# A nanobody against a heme utilization protein

A phenylalanine on one of the target's strands sits at the middle of this site, directly after a loop aspartate, and all three of the nanobody's binding loops (CDR1, CDR2 and CDR3) reach it or the surface nearby. The target is a heme utilization protein, possibly just one domain of it. None of these binders was made or tested, and all structures and binding effects are predictions.

Target sequence: MEATMIRQAAVVLAAVGSVMAAGMAQAASFDGNWSVLLTTSKGNCDKAYRFPVLVSGGRISYAGQSGATAQGGVNPSGQVSARFARGGDTLAASGRVKGDFGMGTWQSPTRECAGSWTAEKR

Starting nanobody: QVQLQESGGGLVQAGGSLRLSCAASGNTSYILRMGWYRQAPGKEREFVAGILWDGDTRYADSVKGRFTISRDNAKNTVYLQMNSLKPEDTAVYYCAVVKLSGPGSTDFDRYWGQGTQVTVSS

The predicted pose of the binder on its target:
């Protein structure tokens, strides 16, 4: 009785493991070039600002011309956590990507602004 | 919760034109992006064109200058004008919509239509 139940549970776990592995493979596809649109909802920052980022190995880097730097990335489940810096200004962003689209929120304590972002993979 | 109905596909001679339509119905609140993808036999589904909530448009390189995406917000309908069609444009064309999962949500969902066949003969 118990040995049969253990074998059935092991078979089910193996099938579940296969499904989870397939889901992880999709998450690895977030690498590439992304166009990010920031929209300001609080503060006197620009209403909208668009810039490129590169995701490589799940790591986010700034790909625009302003000399900003970026830290953070996209995990295998598509969760985004990033911090951008240029000079004394900082911006923190969080959110999610699924397939070729993403969205989330951002805030900049140094500029006293906050808002939302959307992203489209190129 | 969103239903997408494509129309306007068919058979056309190379060099000809077609106009695809996709009407969204059901819960159409908080649409973030509407777009078109296509899938030829034996190939993966690929992005063709998209229009973001702010009106910004994006096109795959293979269709730039030949295809134009537009939308009618009052009708929740997106259009794809396809000019100078080539045999390699032959595919099933799918409408896709990205929308917020609910009011105040930080999550989003993608919905697909059933597709419409476009066949371009020599």

Residues are numbered sequentially along each chain, not by an antibody scheme. Each trial mutates the working design, meaning the best so far, and is compared with it.

## CDR1 and CDR3 around target Asp100

Q: Binder Arg33, in CDR1, forms salt bridges with target Asp100 and Glu120 and rests against target Phe101. What happens on changing arginine 33 to leucine?

A: The variant is a far poorer predicted binder and is set aside. No reliable bound arrangement emerges. Leucine could offer a nonpolar surface to the ring, but it probably lacks the charge and reach needed to serve the two acidic groups.

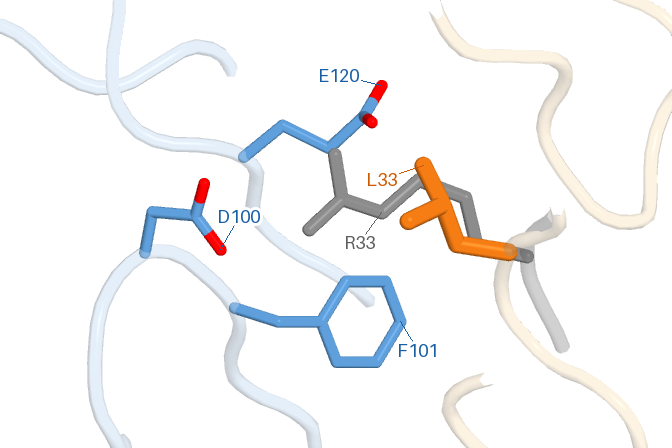
Arginine 33 to leucine, overlaid on the earlier pose by target Asp100, Phe101 and Glu120, with the old side chain gray, the new one orange and target residues blue. Throughout, dashed lines are the polar contacts of just the one model drawn; the text goes by what most predictions agree on, which may be fewer bonds.

Q: In CDR3, binder Leu100 lies against target Met103, and binder Asp109 grazes target Lys98. How does leucine 100 to phenylalanine fare together with aspartate 109 to threonine?

A: The calculation strongly disfavors the pair, and neither is kept. It cannot place this binder with confidence. A rigid ring may crowd Met103, or the loop may miss a negative charge near Lys98, but the trial cannot separate these possibilities.

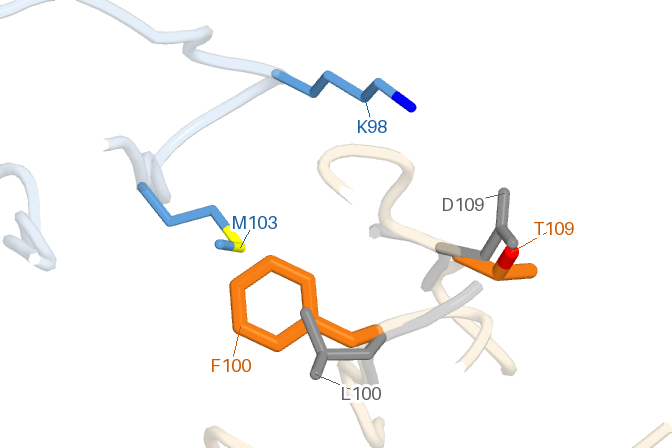
Leucine 100 to phenylalanine and aspartate 109 to threonine, overlaid on the earlier pose with target Lys98 and Met103.

Q: Also in CDR3, binder Ser105 brushes target Met103, while binder Arg110 forms a salt bridge with target Asp100. What follows from serine 105 to tyrosine plus arginine 110 to glutamine?

A: This variant ranks higher, and both mutations enter the working design. Tyr105 makes no consistent target contact and Gln110 only skims Asp100, but binder Asp109 gains a salt bridge with target Lys98. Removing the neighboring arginine may free Asp109 to pair with the target, although neither mutation can be credited alone.

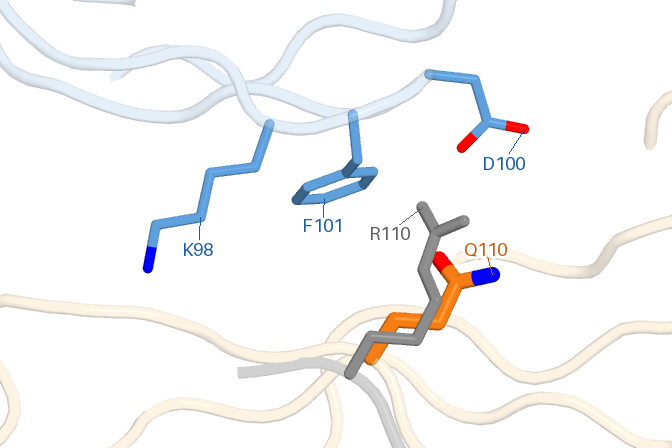
Arginine 110 to glutamine, with target Lys98, Asp100 and Phe101.

## CDR3 against the target's strands

Q: Binder Phe108 nestles against target Arg96, Val97, Lys98, Phe101, Gly102 and Met103, and makes a backbone hydrogen bond with Lys98. What is the effect of phenylalanine 108 to leucine?

A: It is predicted to be severely deleterious, so Phe108 stays. The variant has no dependable pose. Leucine is also hydrophobic, but its smaller, branched side chain probably cannot cover the surface that the flat ring does.

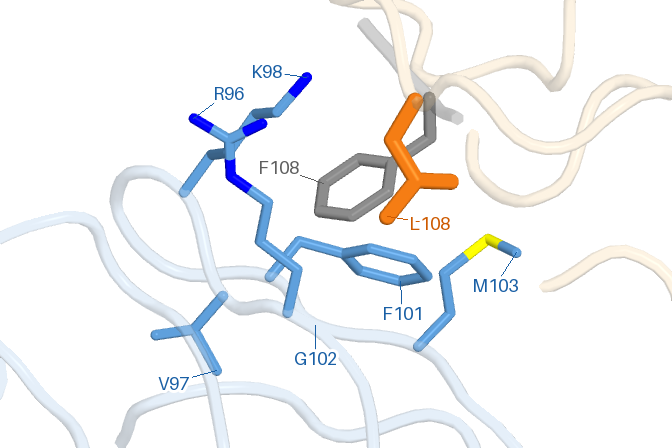
Phenylalanine 108 to leucine, overlaid on the earlier pose with target Arg96, Val97, Lys98, Phe101, Gly102 and Met103.

Q: With the same binder ring lying across that patch, what about phenylalanine 108 to tryptophan?

A: This ranks far lower too and is dropped. Trp108 retains the backbone hydrogen bond and all the packing partners except target Arg96, so the contacts hardly explain so large a decline. Taken with leucine, the result suggests a space closely fitted to the size and shape of phenylalanine.

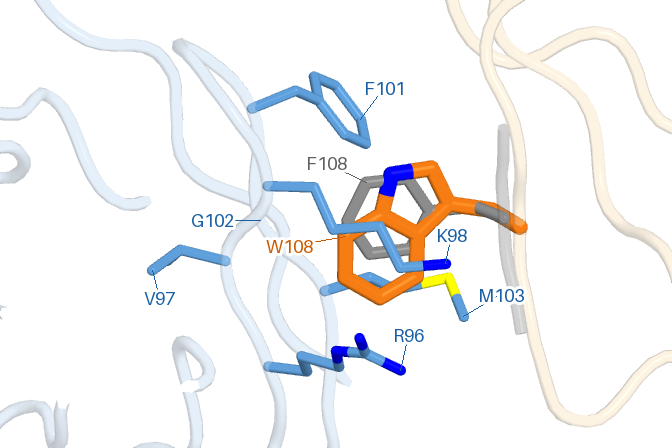
Phenylalanine 108 to tryptophan, with target Arg96, Val97, Lys98, Phe101, Gly102 and Met103.

Q: Binder Val98, near the base of CDR3, touches target Phe101. How does valine 98 to tryptophan compare?

A: The result is a poorer predicted binder, and valine is retained. Trp98 still meets Phe101. Elsewhere, binder Leu32 reaches target Met103 and binder Asp107 pairs with target Arg96, while binder Asp109 loses its salt bridge with Lys98. The bulky ring may shift the loops, trading contacts without improving the overall fit.

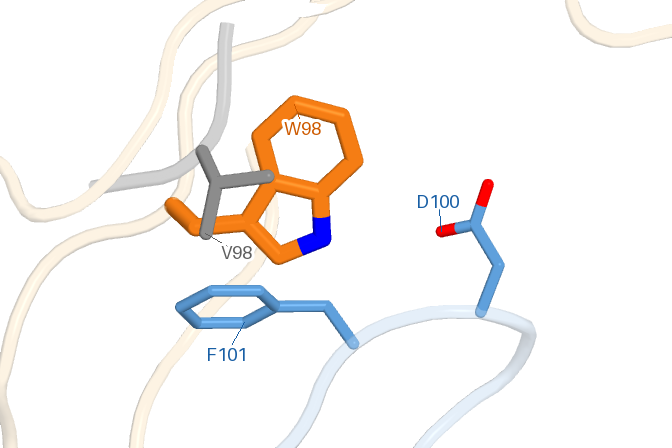
Valine 98 to tryptophan, with target Asp100 and Phe101.

## Across the three loops

Q: Binder Asp54, in CDR2, began with a salt bridge to target Arg50, but in the working design it only grazes Arg50 and Leu37. What does aspartate 54 to asparagine do?

A: The calculation favors it, and Asn54 is carried forward. It brushes only target Leu37, while binder framework residue Tyr37 now packs against target Asp100. A charge without a firm partner can be costly to shield from water, so a neutral, polar group of the same size may suit this spot better.

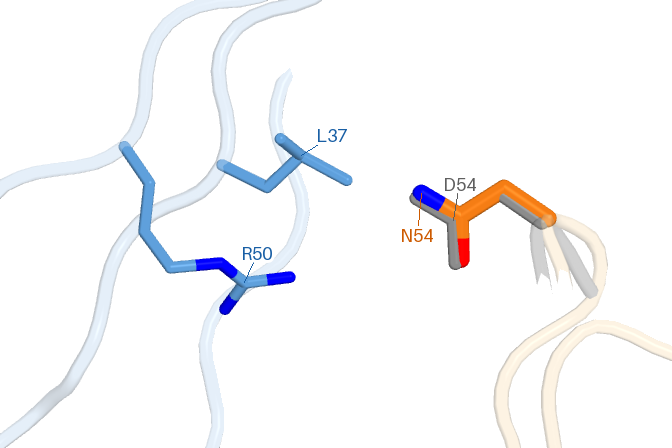
Aspartate 54 to asparagine, with target Leu37 and Arg50.

Q: Binder Arg33 still links target Asp100 and Glu120 beside Phe101. What is the outcome of arginine 33 to proline?

A: The variant ranks much lower and is discarded. Its placement on the target is uncertain. Like leucine, proline cannot form either salt bridge, which is the likely common cause, and it may also distort the backbone.

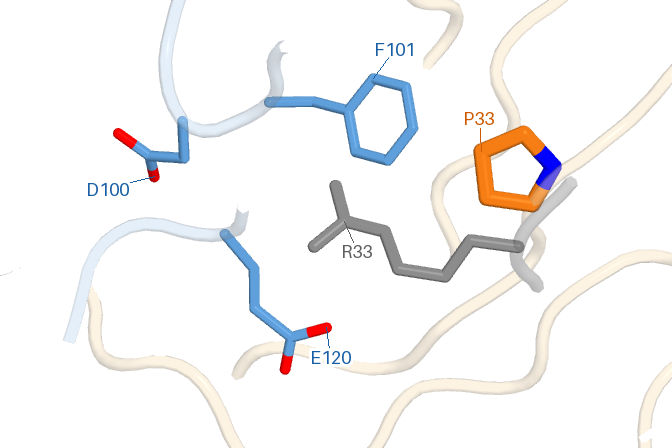
Arginine 33 to proline, with target Asp100, Phe101 and Glu120.

Q: Binder Leu100 remains against target Met103. How does leucine 100 to methionine fare?

A: It gives a better predicted binder and joins the working design. Met100 keeps the contact with Met103, and binder Leu32 now packs there as well. A flexible, unbranched chain may let both residues settle around the target methionine, which the rigid phenylalanine in the earlier double mutation might not have allowed.

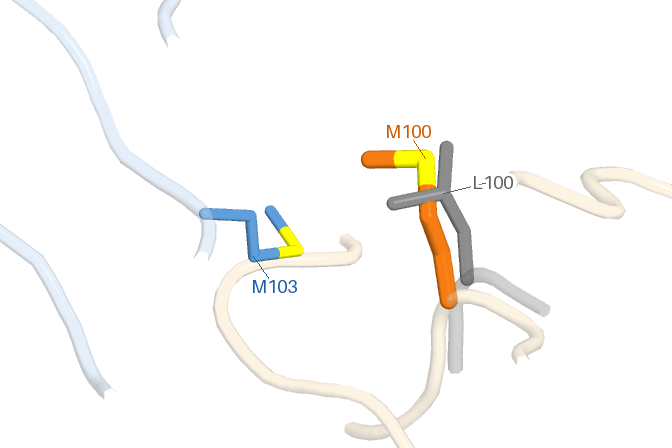
Leucine 100 to methionine, with target Met103.

## The CDR2 side of the site

Q: Binder Asn54 makes only glancing contact with target Leu37. What happens with asparagine 54 to isoleucine?

A: The mutation is disfavored, and Asn54 remains. Ile54 does pack against target Leu37 and Thr39, and binder Arg58 gains packing with target Glu120, but binder Leu52 loses its own contact with that glutamate. The branched side chain may gain its contacts by nudging CDR2 out of place. Of the three residues tried here, the small, neutral, polar one ranks highest.

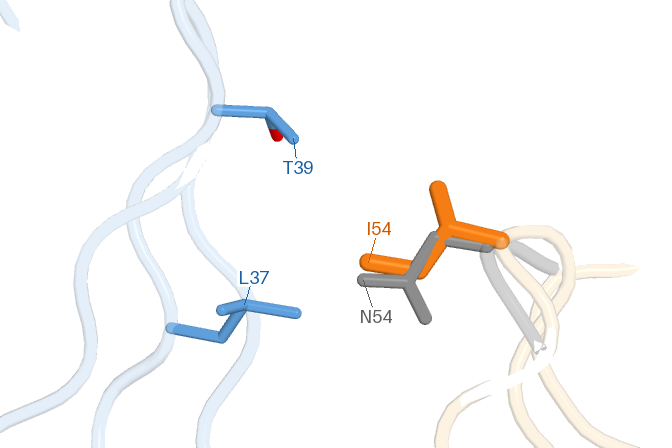
Asparagine 54 to isoleucine, with the old binder overlaid on the new pose by target Leu37 and Thr39.

Q: Binder Leu52, in CDR2, lies against both target Phe101 and Glu120. What is the effect of leucine 52 to histidine?

A: Histidine is predicted to be deleterious and is not adopted. It packs against target Thr118 and hydrogen bonds to it, leaving both former partners, and binder Leu32 loses touch with target Met103. The new polar contact apparently does not repay the lost packing.

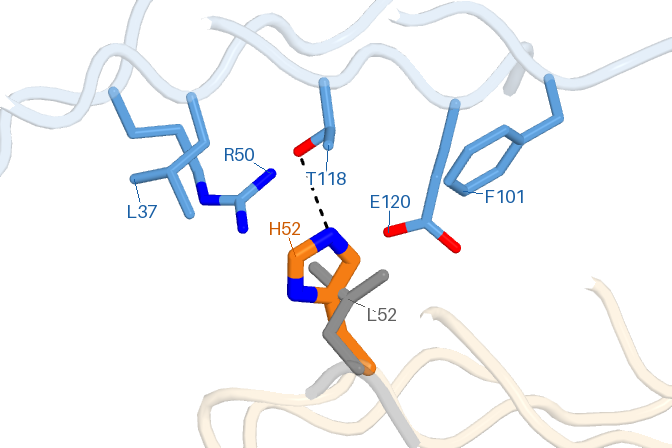
Leucine 52 to histidine, with target Leu37, Arg50, Phe101, Thr118 and Glu120.

Q: Starting again from binder Leu52 between target Phe101 and Glu120, how does leucine 52 to valine compare?

A: Valine also ranks lower, leaving the working design unchanged. It keeps Glu120 but no longer reaches Phe101, and the contact between binder Leu32 and target Met103 again disappears. Being nonpolar seems insufficient without leucine's length.

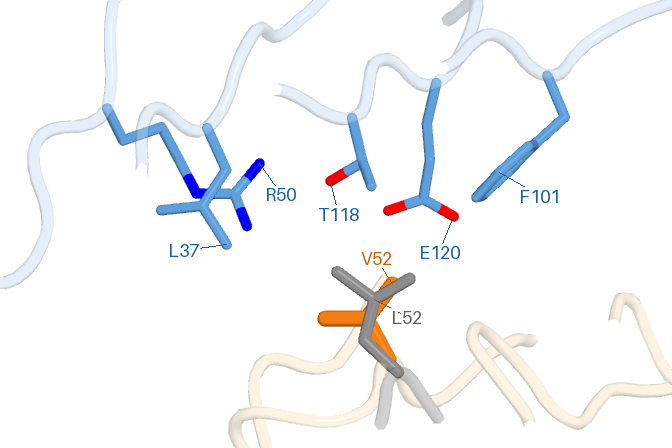
Leucine 52 to valine, with target Leu37, Arg50, Phe101, Thr118 and Glu120.

## The loops around target Phe101

Q: The working design now has several mutations, and binder Arg33 still contacts target Asp100, Glu120 and Phe101. How does arginine 33 to leucine fare in this background?

A: Once again it is a much poorer predicted binder and is set aside. No convincing pose is found, suggesting that the gains elsewhere cannot replace the two salt bridges.

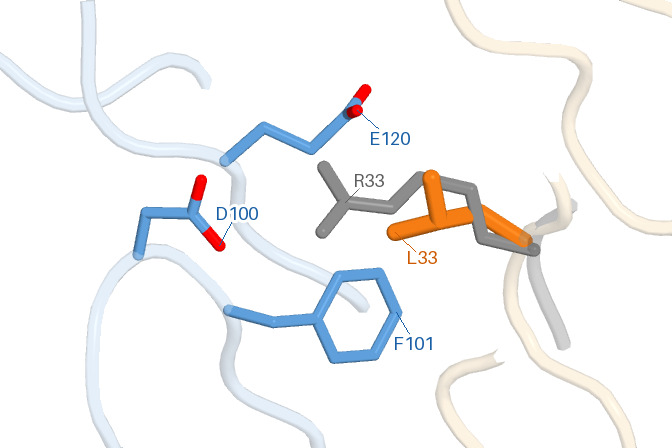
Arginine 33 to leucine, overlaid on the earlier pose with target Asp100, Phe101 and Glu120.

Q: Binder Leu52 still touches target Phe101 and Glu120. What comes of leucine 52 to glutamine?

A: The calculation disfavors it, so leucine stays. Gln52 hydrogen bonds to target Thr118 and Glu120 and packs against Thr118. Binder Asp56 also gains packing with target Leu37, and binder Arg58 with Glu120. Yet glutamine, like histidine and valine, gives up Phe101, and that shared loss is the simplest explanation for all three results.

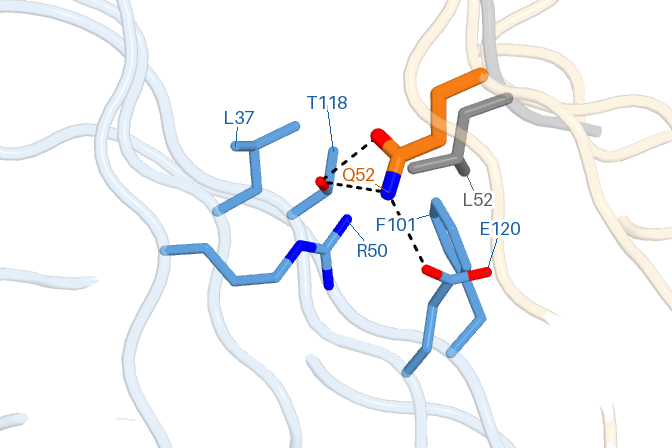
Leucine 52 to glutamine, with target Leu37, Arg50, Phe101, Thr118 and Glu120.

Q: Binder Arg33 bridges target Asp100 and Glu120, binder Phe108 covers the patch from target Arg96 to Met103, and both touch Phe101. What happens with arginine 33 to histidine and phenylalanine 108 to valine?

A: The combination ranks far lower and is not kept. The nanobody adopts a different pose, in which His33 has no stable target contact and Val108 lies against target Gln107. Histidine is shorter than arginine and mostly uncharged, and valine is much smaller than phenylalanine. Either change could plausibly dislodge the binder.

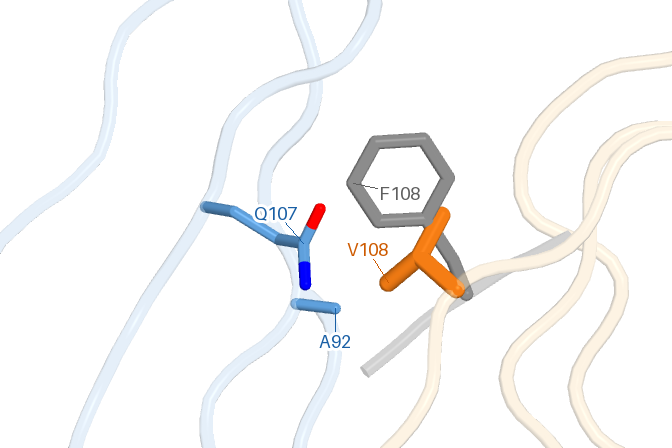
Phenylalanine 108 to valine, with the old binder overlaid on the new pose by target Ala92 and Gln107.

Q: Binder Arg33 pairs with target Asp100 and Glu120, while binder Asp107 pairs with target Arg96 and Lys98. What follows from arginine 33 to lysine with aspartate 107 to valine?

A: Together they are predicted to be strongly deleterious, and both are dropped. No trustworthy pose results. Lysine keeps the charge but may be less able to span two carboxylates, while valine removes the partner of two basic residues. Lysine alone remains untested.

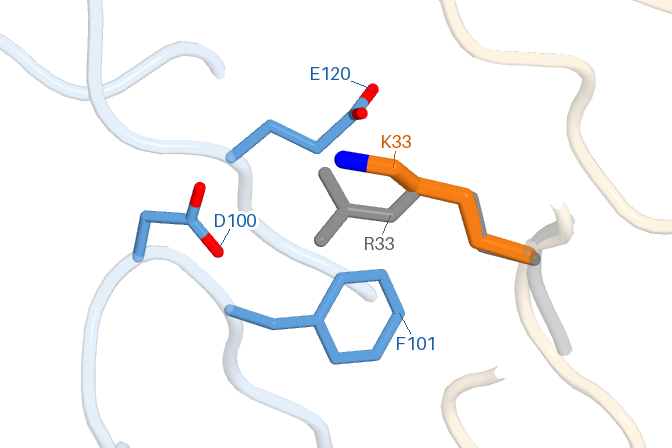
Arginine 33 to lysine, overlaid on the earlier pose with target Asp100, Phe101 and Glu120.

## What the target wants

The best design overall carries aspartate 54 to asparagine, leucine 100 to methionine, serine 105 to tyrosine and arginine 110 to glutamine. It is a far better predicted binder than the start, and its interface is modelled with confidence.

Final nanobody: QVQLQESGGGLVQAGGSLRLSCAASGNTSYILRMGWYRQAPGKEREFVAGILWNGDTRYADSVKGRFTISRDNAKNTVYLQMNSLKPEDTAVYYCAVVKMSGPGYTDFDQYWGQGTQVTVSS

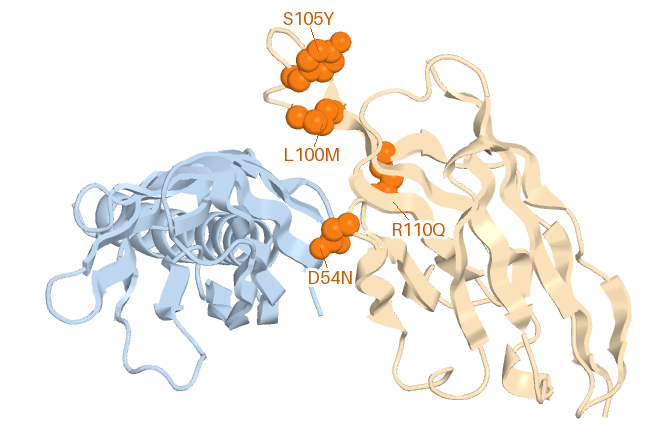
The whole final complex, with the target pale blue, the binder pale orange and the side chains that differ from the start as orange spheres.

The predictions favor two main anchors: arginine at binder position 33, joining target Asp100 and Glu120, and phenylalanine at 108, fitted against the patch from target Arg96 to Met103. Around them, they favor nonpolar side chains of moderate size, with Leu52 and Val98 on target Phe101 and a flexible Met100 on target Met103. Binder Leu32 touches both of those target residues.

In the final model, binder Asp107 and Asp109 answer the positive charges of target Arg96 and Lys98, and binder Asp56 and Arg58 pair with target Arg50 and Glu120 respectively. None of these four was mutated alone. Position 54 does best as a small, neutral, polar residue, while Tyr105 and Gln110 are supported only as a pair.

The predictions argue against removing the charge at 33, shrinking or enlarging the ring at 108, adding bulk at 98 or a branched hydrophobe at 54, and giving up Leu52's packing on Phe101, even in exchange for new hydrogen bonds.